# Fitting a minibinder to RsfS, swap by swap

A tryptophan sits on a strand of the ribosomal silencing factor RsfS from a Tissierellia bacterium, amid leucines, a pair of tyrosines and several charged side chains. This patch is the target of a 66-residue helical minibinder. Plausible as they may seem, the structures and binding effects described here are all computed, not measured.

Target sequence: MNSNDIARLMMKKLKERQGEDLLAYDISTASLGADVLVIATGRNTRHASALADELAELGRDSGLTLASREGRASGGWILLDFESIIVNVLDPQNRDYYALERLWKEYPLLDESSQY

Starting binder: MKRRNKFKEIAKLLVESLAERLEEEAEKSGEKKKTVEKRVEEFRETAQDATPDELIEILRELAKLL

Modelled complex:
């Protein structure tokens, strides 16, 4: 299963767990050493933490190594570094304040193109 | 070989992005421009050697100014 396939499983899990404003960027050309960057919003700090926990499990079950988990629930931004995939889960206030997606606007969305 | 900390890398990009937004807003209004420029430069300098927790605090402070 390649990085794109695992990221799509993560997006499906996020949707099932009612994550909001879900984006996945193909960042393979961005010199971060990752193929995909995922952004999601939890309703609050507790929900964001629960989403992150679910994705840590899914990544492990998919054979990824969780290299680090950064951020704090009280900080409203959690980052999971799976090496090939970077996941960001934020609360609504920080999603709006930071506008993390602005950093990646020039990169294609994973699911906006044909998967051929 | 040093392990890359992707949280710090992305957080520093965010610090710069928020600082630019604050500078643009101050320039449009014309008020407090010098104070804003000095504050954001202090945040930029502090961010260079900041820990992940310190970067979160810098981001919170920048967001309060928006």
């Amino acid at each position: 299963m390649n990085s794109n396939d695992i990221a799509r499983l993560m997006m499906k899990k996020l949707k099932e767990r009612q994550g909001e404003d879900l984006l996945a960027y193909d960042i393979s050309t961005a010199s971060l050493g990752a193929d995909v960057l995922v952004i999601a919003t939890g309703r609050n700090t507790r929900h964001a933490s629960a989403l992150a926990d679910e994705l840590a499990e899914l990544g492990r079950d998919s054979g990824l190594t969780l290299a680090s988990r950064e951020g704090r629930a009280s900080g409203g931004w959690i980052l999971l570094d799976f090496e090939s995939i970077i996941v960001n889960v934020l609360d609504p206030q920080n999603r709006d304040y930071y506008a993390l997606e602005r950093l990646w606007k020039e990169y294609p969305l994973l699911d906006e193109s044909s998967q051929y | 070989m040093k392990r890359r900390n992707k949280f710090k890398e992305i957080a520093k990009l965010l610090v710069e992005s928020l600082a630019e937004r604050l500078e643009e807003e101050a320039e449009k209004s014309g008020e407090k421009k010098k104070t804003v420029e000095k504050r954001v430069e202090e945040f930029r300098e502090t961010a260079q050697d900041a820990t992940p927790d310190e970067l979160i605090e810098i981001l919170r402070e920048l967001a309060k100014l928006l």

The binder's first and third helices both reach that tryptophan, the target's Trp77. Each round edits the reference, meaning the best design so far, and is judged against it.

## Round 1: Arg21Met

On the binder's first helix, Arg21 hydrogen-bonds to the backbone of target Tyr97 but lies near another positive charge, target Arg102. Does Arg21Met improve binding? No, predicted binding is neither better nor worse, so arginine stays.

Methionine rests against Arg102. Relief from repulsion may offset the lost hydrogen bond.

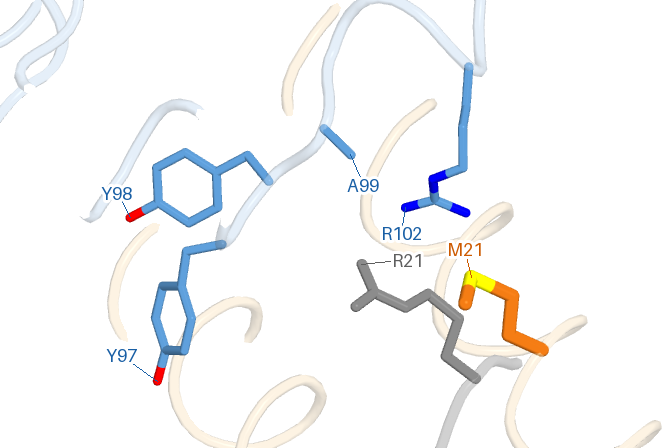
Arg21Met near Tyr97 and Arg102, with the old side chain gray, the new one orange and target residues blue. The close-ups each come from a single predicted structure, whose polar contacts are dashed; the discussion ignores those that don't recur across predictions.

## Round 2: Lys6Asn

The binder's Lys6, early in the first helix, forms a salt bridge with target Asp81, touches Ile86 and hydrogen-bonds to the Glu83 backbone. Is Lys6Asn worth pursuing? No, it is predicted to bind worse.

Asparagine still meets Ile86 and hydrogen-bonds to Asp81, but the salt bridge and backbone bond disappear. Charge and reach both seem to matter.

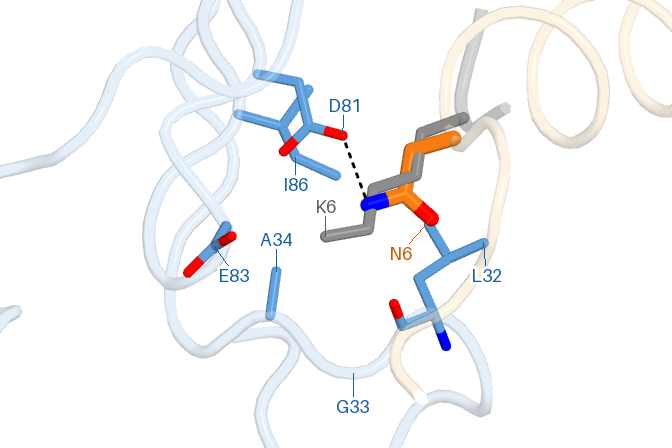
Lys6Asn beside target Asp81, Glu83 and Ile86.

## Round 3: Ala11Tyr

Ala11, on the binder's first helix, lies against target Trp77. Does Ala11Tyr sacrifice binding strength? Yes, predicted strength falls sharply.

The variant cannot be placed reliably on the target. A tyrosine ring probably needs more room than Trp77 leaves.

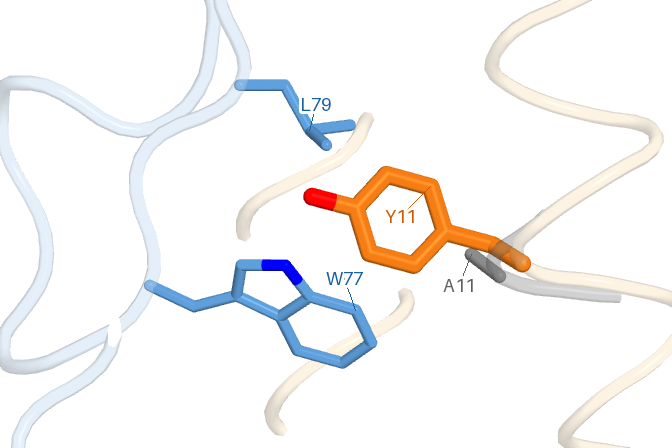
Ala11Tyr beside target Trp77 and Leu79.

## Round 4: Ala11Arg

Say we engineer Ala11Arg into the binder, replacing the same methyl group against target Trp77. Gain, loss or no real change? A large predicted loss.

Again, no trustworthy complex emerges. Two chemically different large side chains fare alike, which points to size as the problem.

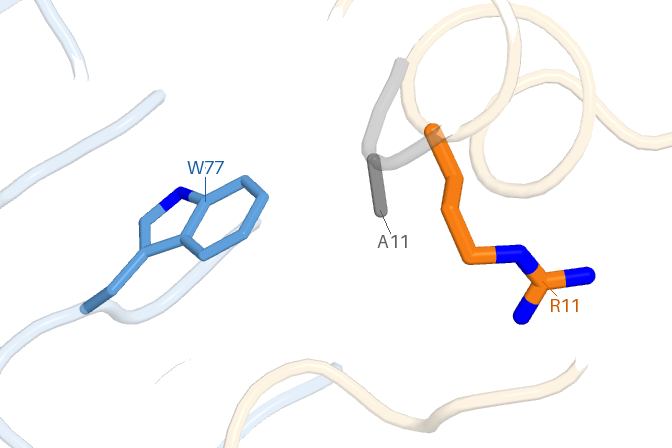
Ala11Arg beside target Trp77.

## Round 5: Lys6Phe

The binder's Lys6 pairs with target Asp81 and leans on Ile86. Is binding diminished by Lys6Phe? Yes, computed binding is diminished.

The binder's placement becomes uncertain, so its contacts cannot be read. A ring with no charge is presumably a poor partner for the aspartate.

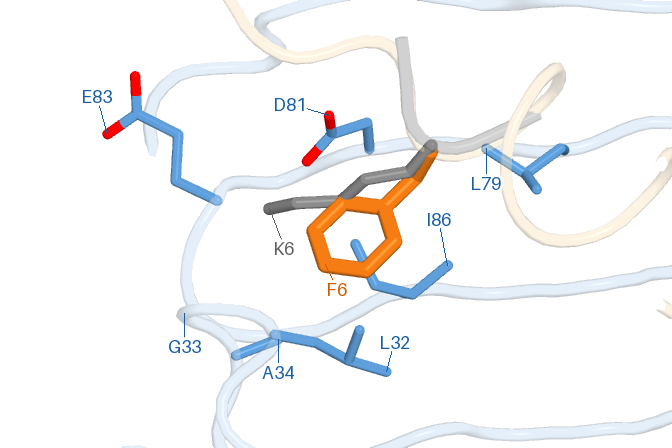
Lys6Phe near target Leu79, Asp81, Glu83 and Ile86.

## Round 6: Leu18Val

Leu18, on the binder's first helix, only grazes target Tyr97 and Tyr98. Does Leu18Val represent an improvement? No, the prediction is a regression.

Valine brushes the same rings, and binder Arg21 settles against target Arg102. These contacts do not explain the loss, though valine's lower preference for helices may contribute.

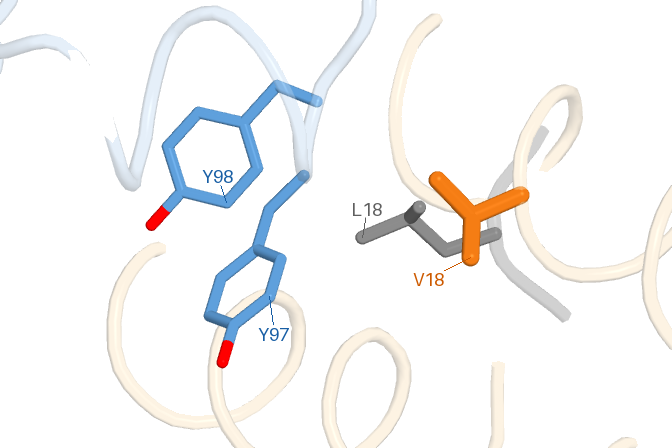
Leu18Val near target Tyr97 and Tyr98.

## Round 7: Ala63Ile

On the binder's third helix, Ala63 touches target Tyr97. Is Ala63Ile worth pursuing? Yes, it is predicted to bind better and becomes the reference.

Isoleucine reaches both Tyr97 and Tyr98, although binder Ala11 loses contact with target Trp77. Covering more aromatic surface with a nonpolar side chain likely accounts for the gain.

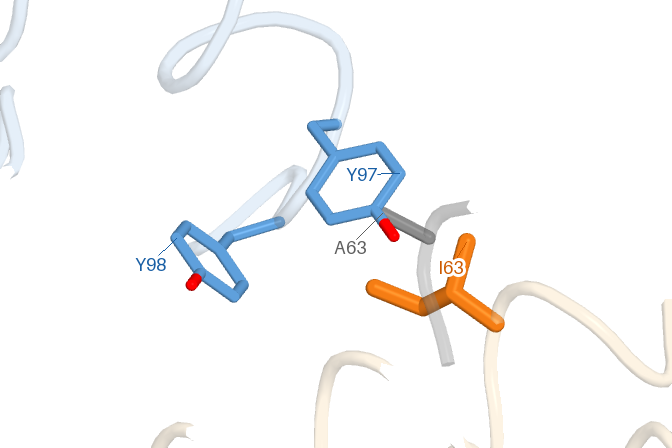
Ala63Ile beside target Tyr97 and Tyr98.

## Round 8: Phe7Met

Phe7, on the binder's first helix, nestles against target Glu70, Trp77 and Leu79. Does Phe7Met sacrifice binding strength? Yes, modelled strength drops.

Methionine keeps those partners, adds target Gly71 and makes a backbone hydrogen bond with Glu70. Among other shifts, binder Arg4 loses some contacts and Leu14 leaves target Tyr98. A rigid ring may fill this spot better than a flexible chain.

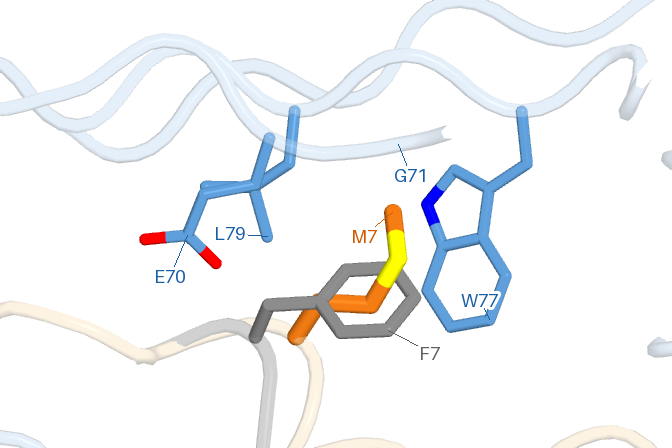
Phe7Met among target Glu70, Gly71, Trp77 and Leu79.

## Round 9: Ile10Leu

Ile10, on the binder's first helix, contacts target Trp77 and Ile86. Say we introduce Ile10Leu: gain, loss or no real change? A steep loss in predicted binding.

No dependable binding arrangement is found. The two side chains differ only in where they branch, suggesting a demand for exact shape.

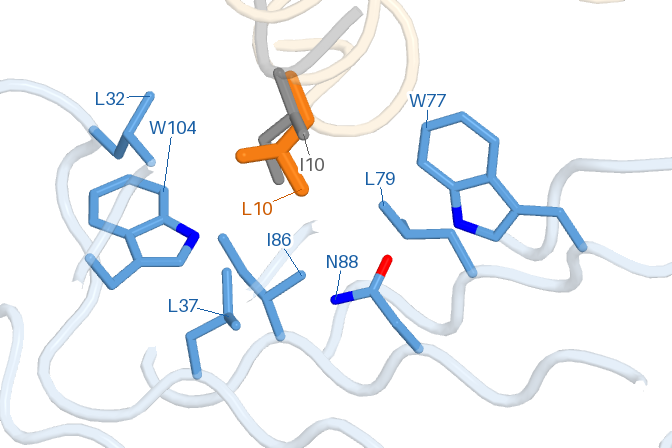
Ile10Leu among target Trp77, Leu79, Ile86 and Trp104.

## Round 10: Glu9Gln

Glu9, on the binder's first helix, rests on target Leu32. Is binding diminished by Glu9Gln? Yes, it is predicted to be greatly diminished.

Glutamine still touches Leu32, but binder Arg4 loses its hold on target Ser31 and Leu32. Perhaps the negative charge helps position that arginine; the local contact alone does not explain so large an effect.

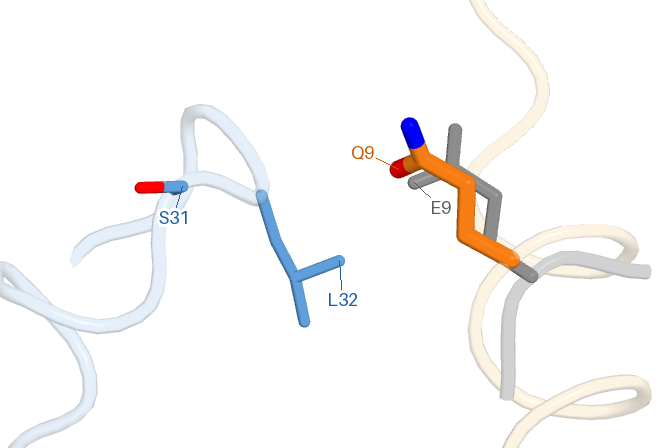
Glu9Gln beside target Ser31 and Leu32.

## Round 11: Leu59Gln

Leu59, on the binder's third helix, presses against target Tyr98. Does Leu59Gln improve binding? No, computed binding regresses.

Glutamine keeps the contact, and binder Lys6 and Phe7 pick up neighbours. The likely cost is tucking a polar amide where a hydrocarbon covered the ring.

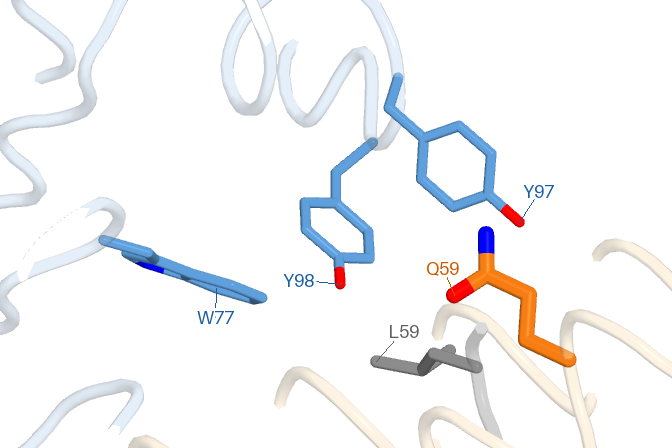
Leu59Gln near target Trp77, Tyr97 and Tyr98.

## Round 12: Lys6Arg+Glu61Lys

The binder's Lys6 contacts target Asp81 and Ile86, while its third-helix Glu61 has no lasting target partner. Is Lys6Arg+Glu61Lys worth pursuing? Yes, it is expected to bind better, and both swaps enter the reference.

Arg6 keeps the salt bridge, reaches target Leu79 and hydrogen-bonds to the backbones of Leu32 and Glu83. Binder Lys61 finds no steady partner either. Arginine's broad, charged tip is a plausible explanation, but neither swap is tested alone.

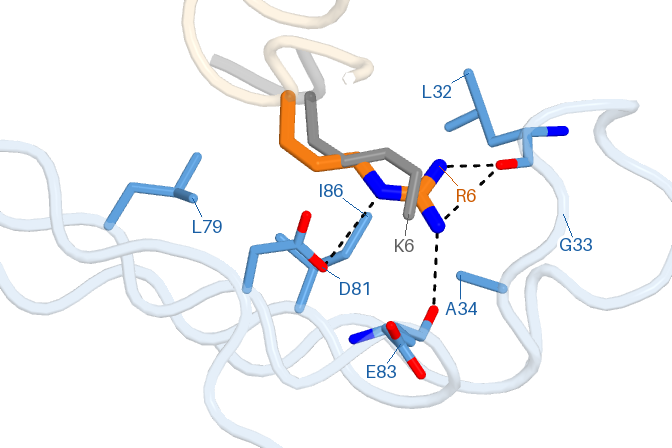
Lys6Arg among target Leu32, Leu79, Asp81, Glu83 and Ile86.

## Round 13: Asn5Ser

Asn5, in the binder's opening loop, only skims target Glu70. Does Asn5Ser sacrifice binding strength? No, predicted strength is preserved, and the reference stays as it is.

Serine hydrogen-bonds to Glu70. That bond may merely replace one with water, yielding little net benefit.

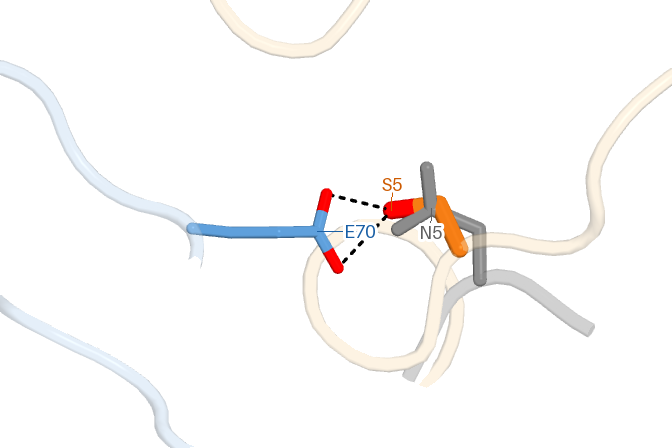
Asn5Ser beside target Glu70.

## Round 14: Leu59Ile

The binder's Leu59 still sits against target Tyr98. Say we engineer Leu59Ile: gain, loss or no real change? A predicted gain, making this the reference.

Isoleucine holds on to Tyr98, and binder Ile56 now touches that ring as Ile63 leaves it. The position seems to favor a nonpolar side chain, with branching adjusting how the helix sits.

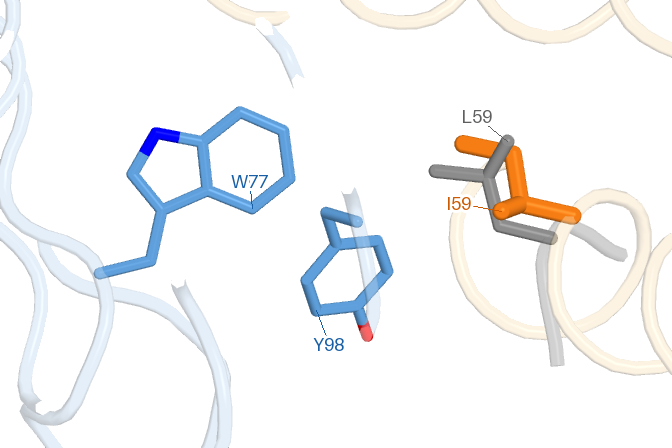
Leu59Ile near target Trp77 and Tyr98.

## Round 15: Leu13Pro+Arg60Asp

The binder's first-helix Leu13 touches target Leu32, Leu103 and Trp104, and its third-helix Arg60 lies along target Tyr97. Is binding diminished by Leu13Pro+Arg60Asp? Yes, severely so in the prediction.

Proline retains only Leu103, while aspartate hydrogen-bonds to target Tyr97 and Tyr98. Several contacts with target Arg72 vanish. Proline could distort the helix, but this round cannot separate the swaps.

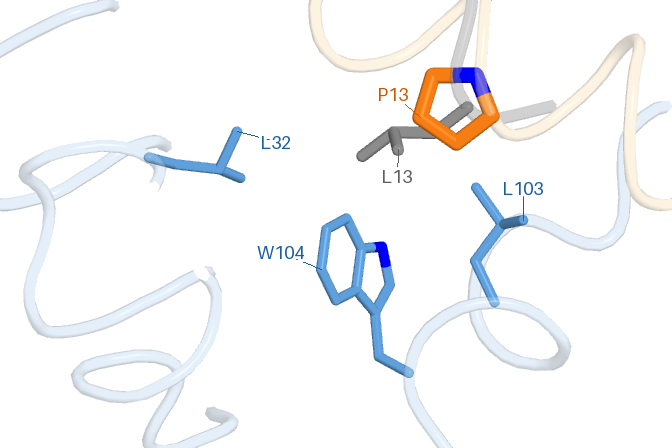
Leu13Pro beside target Leu32, Leu103 and Trp104.

## Round 16: Arg60Asp

Now only the binder's Arg60, against target Tyr97, changes. Does Arg60Asp represent an improvement? No, modelled binding is about the same, and arginine stays.

Aspartate touches and hydrogen-bonds to Tyr97, while binder Asp53 loses its salt bridge to target Arg72. Since this swap is tolerated alone, proline is the likely cause of the previous loss.

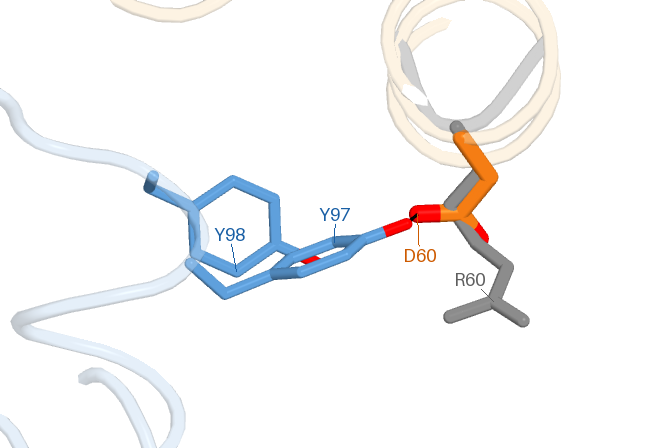
Arg60Asp beside target Tyr97 and Tyr98.

## Round 17: Asp53Leu+Ile56Val

On the binder's third helix, Asp53 pairs with target Arg72, and Ile56 contacts target Trp77 and Tyr98. Is Asp53Leu+Ile56Val worth pursuing? No, it is predicted to bind worse.

Leucine gives up the salt bridge and scarcely reaches target Ala73. Valine trades the aromatic rings for target Ala73 and Ser74. Either change could be responsible.

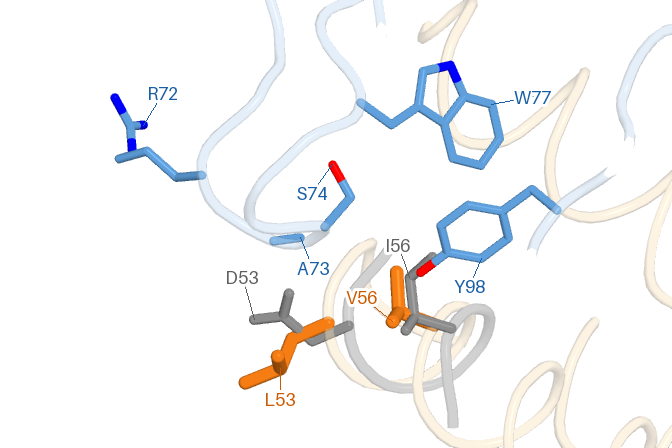
Asp53Leu+Ile56Val near target Arg72, Ala73, Ser74, Trp77 and Tyr98.

## Round 18: Arg6His+Phe7Arg

The binder's Arg6 ties together target Asp81 and nearby backbone, while its Phe7 meets target Glu70, Arg72, Trp77 and Leu79. Does Arg6His+Phe7Arg sacrifice binding strength? Yes, a great deal of predicted strength is lost.

The complex is too uncertain to interpret. Histidine is shorter and mostly neutral, and arginine brings charge to a partly nonpolar spot, so both may contribute.

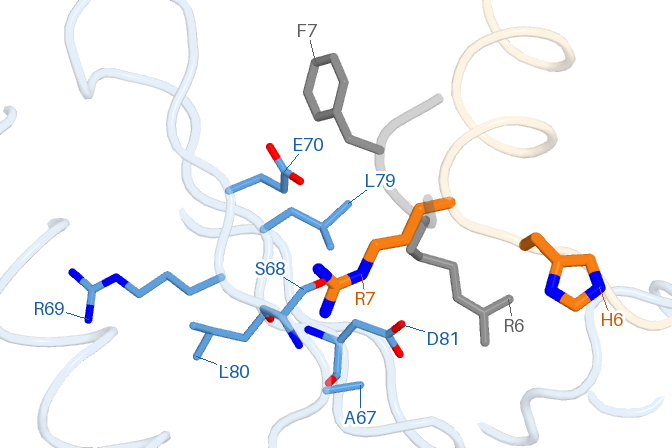
Arg6His+Phe7Arg laid onto the reference's pose, near target Glu70, Leu79 and Asp81.

## The resulting binder

The best design is the reference from round 14, carrying Lys6Arg+Leu59Ile+Glu61Lys+Ala63Ile. It is predicted to bind far better than the starting binder, with a confidently modelled interface.

Final sequence: MKRRNRFKEIAKLLVESLAERLEEEAEKSGEKKKTVEKRVEEFRETAQDATPDELIEIIRKLIKLL

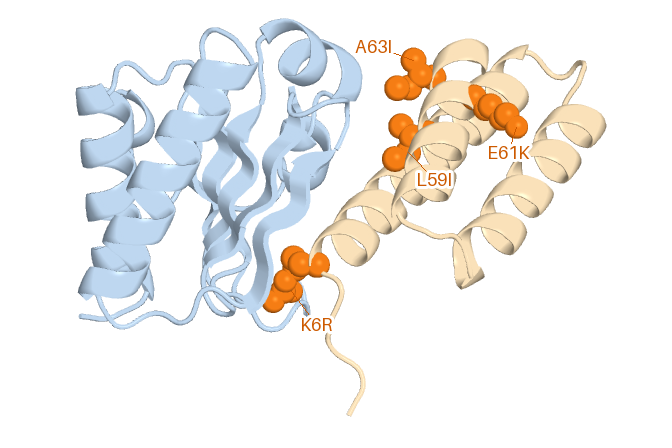
The final complex, with the target pale blue, the binder pale orange and side chains that differ from the start as orange spheres.

## What RsfS wants from a binder

On the binder's first helix, the predictions favor a long, positive side chain at position 6, facing target Asp81. Beside it they favor closely fitted nonpolar residues: phenylalanine at 7 against target Trp77, isoleucine at 10, and leucine at 13 against target Leu103 and Trp104. Binder Leu14 extends this surface, though it is never varied.

On the third helix, they favor isoleucines at 59 and 63 against target Tyr98 and Tyr97. Binder Asp53 and Ile56, tested only together, look worth keeping for their respective contacts with target Arg72 and the aromatic patch. The swaps tried at binder positions 5, 21 and 60 make little predicted difference.

The predictions argue against bulk at binder position 11, proline at 13, a polar amide at 59 and removing the charge at 6 or 9. They also disfavor leucine at 10 and valine at 18, however conservative those swaps look.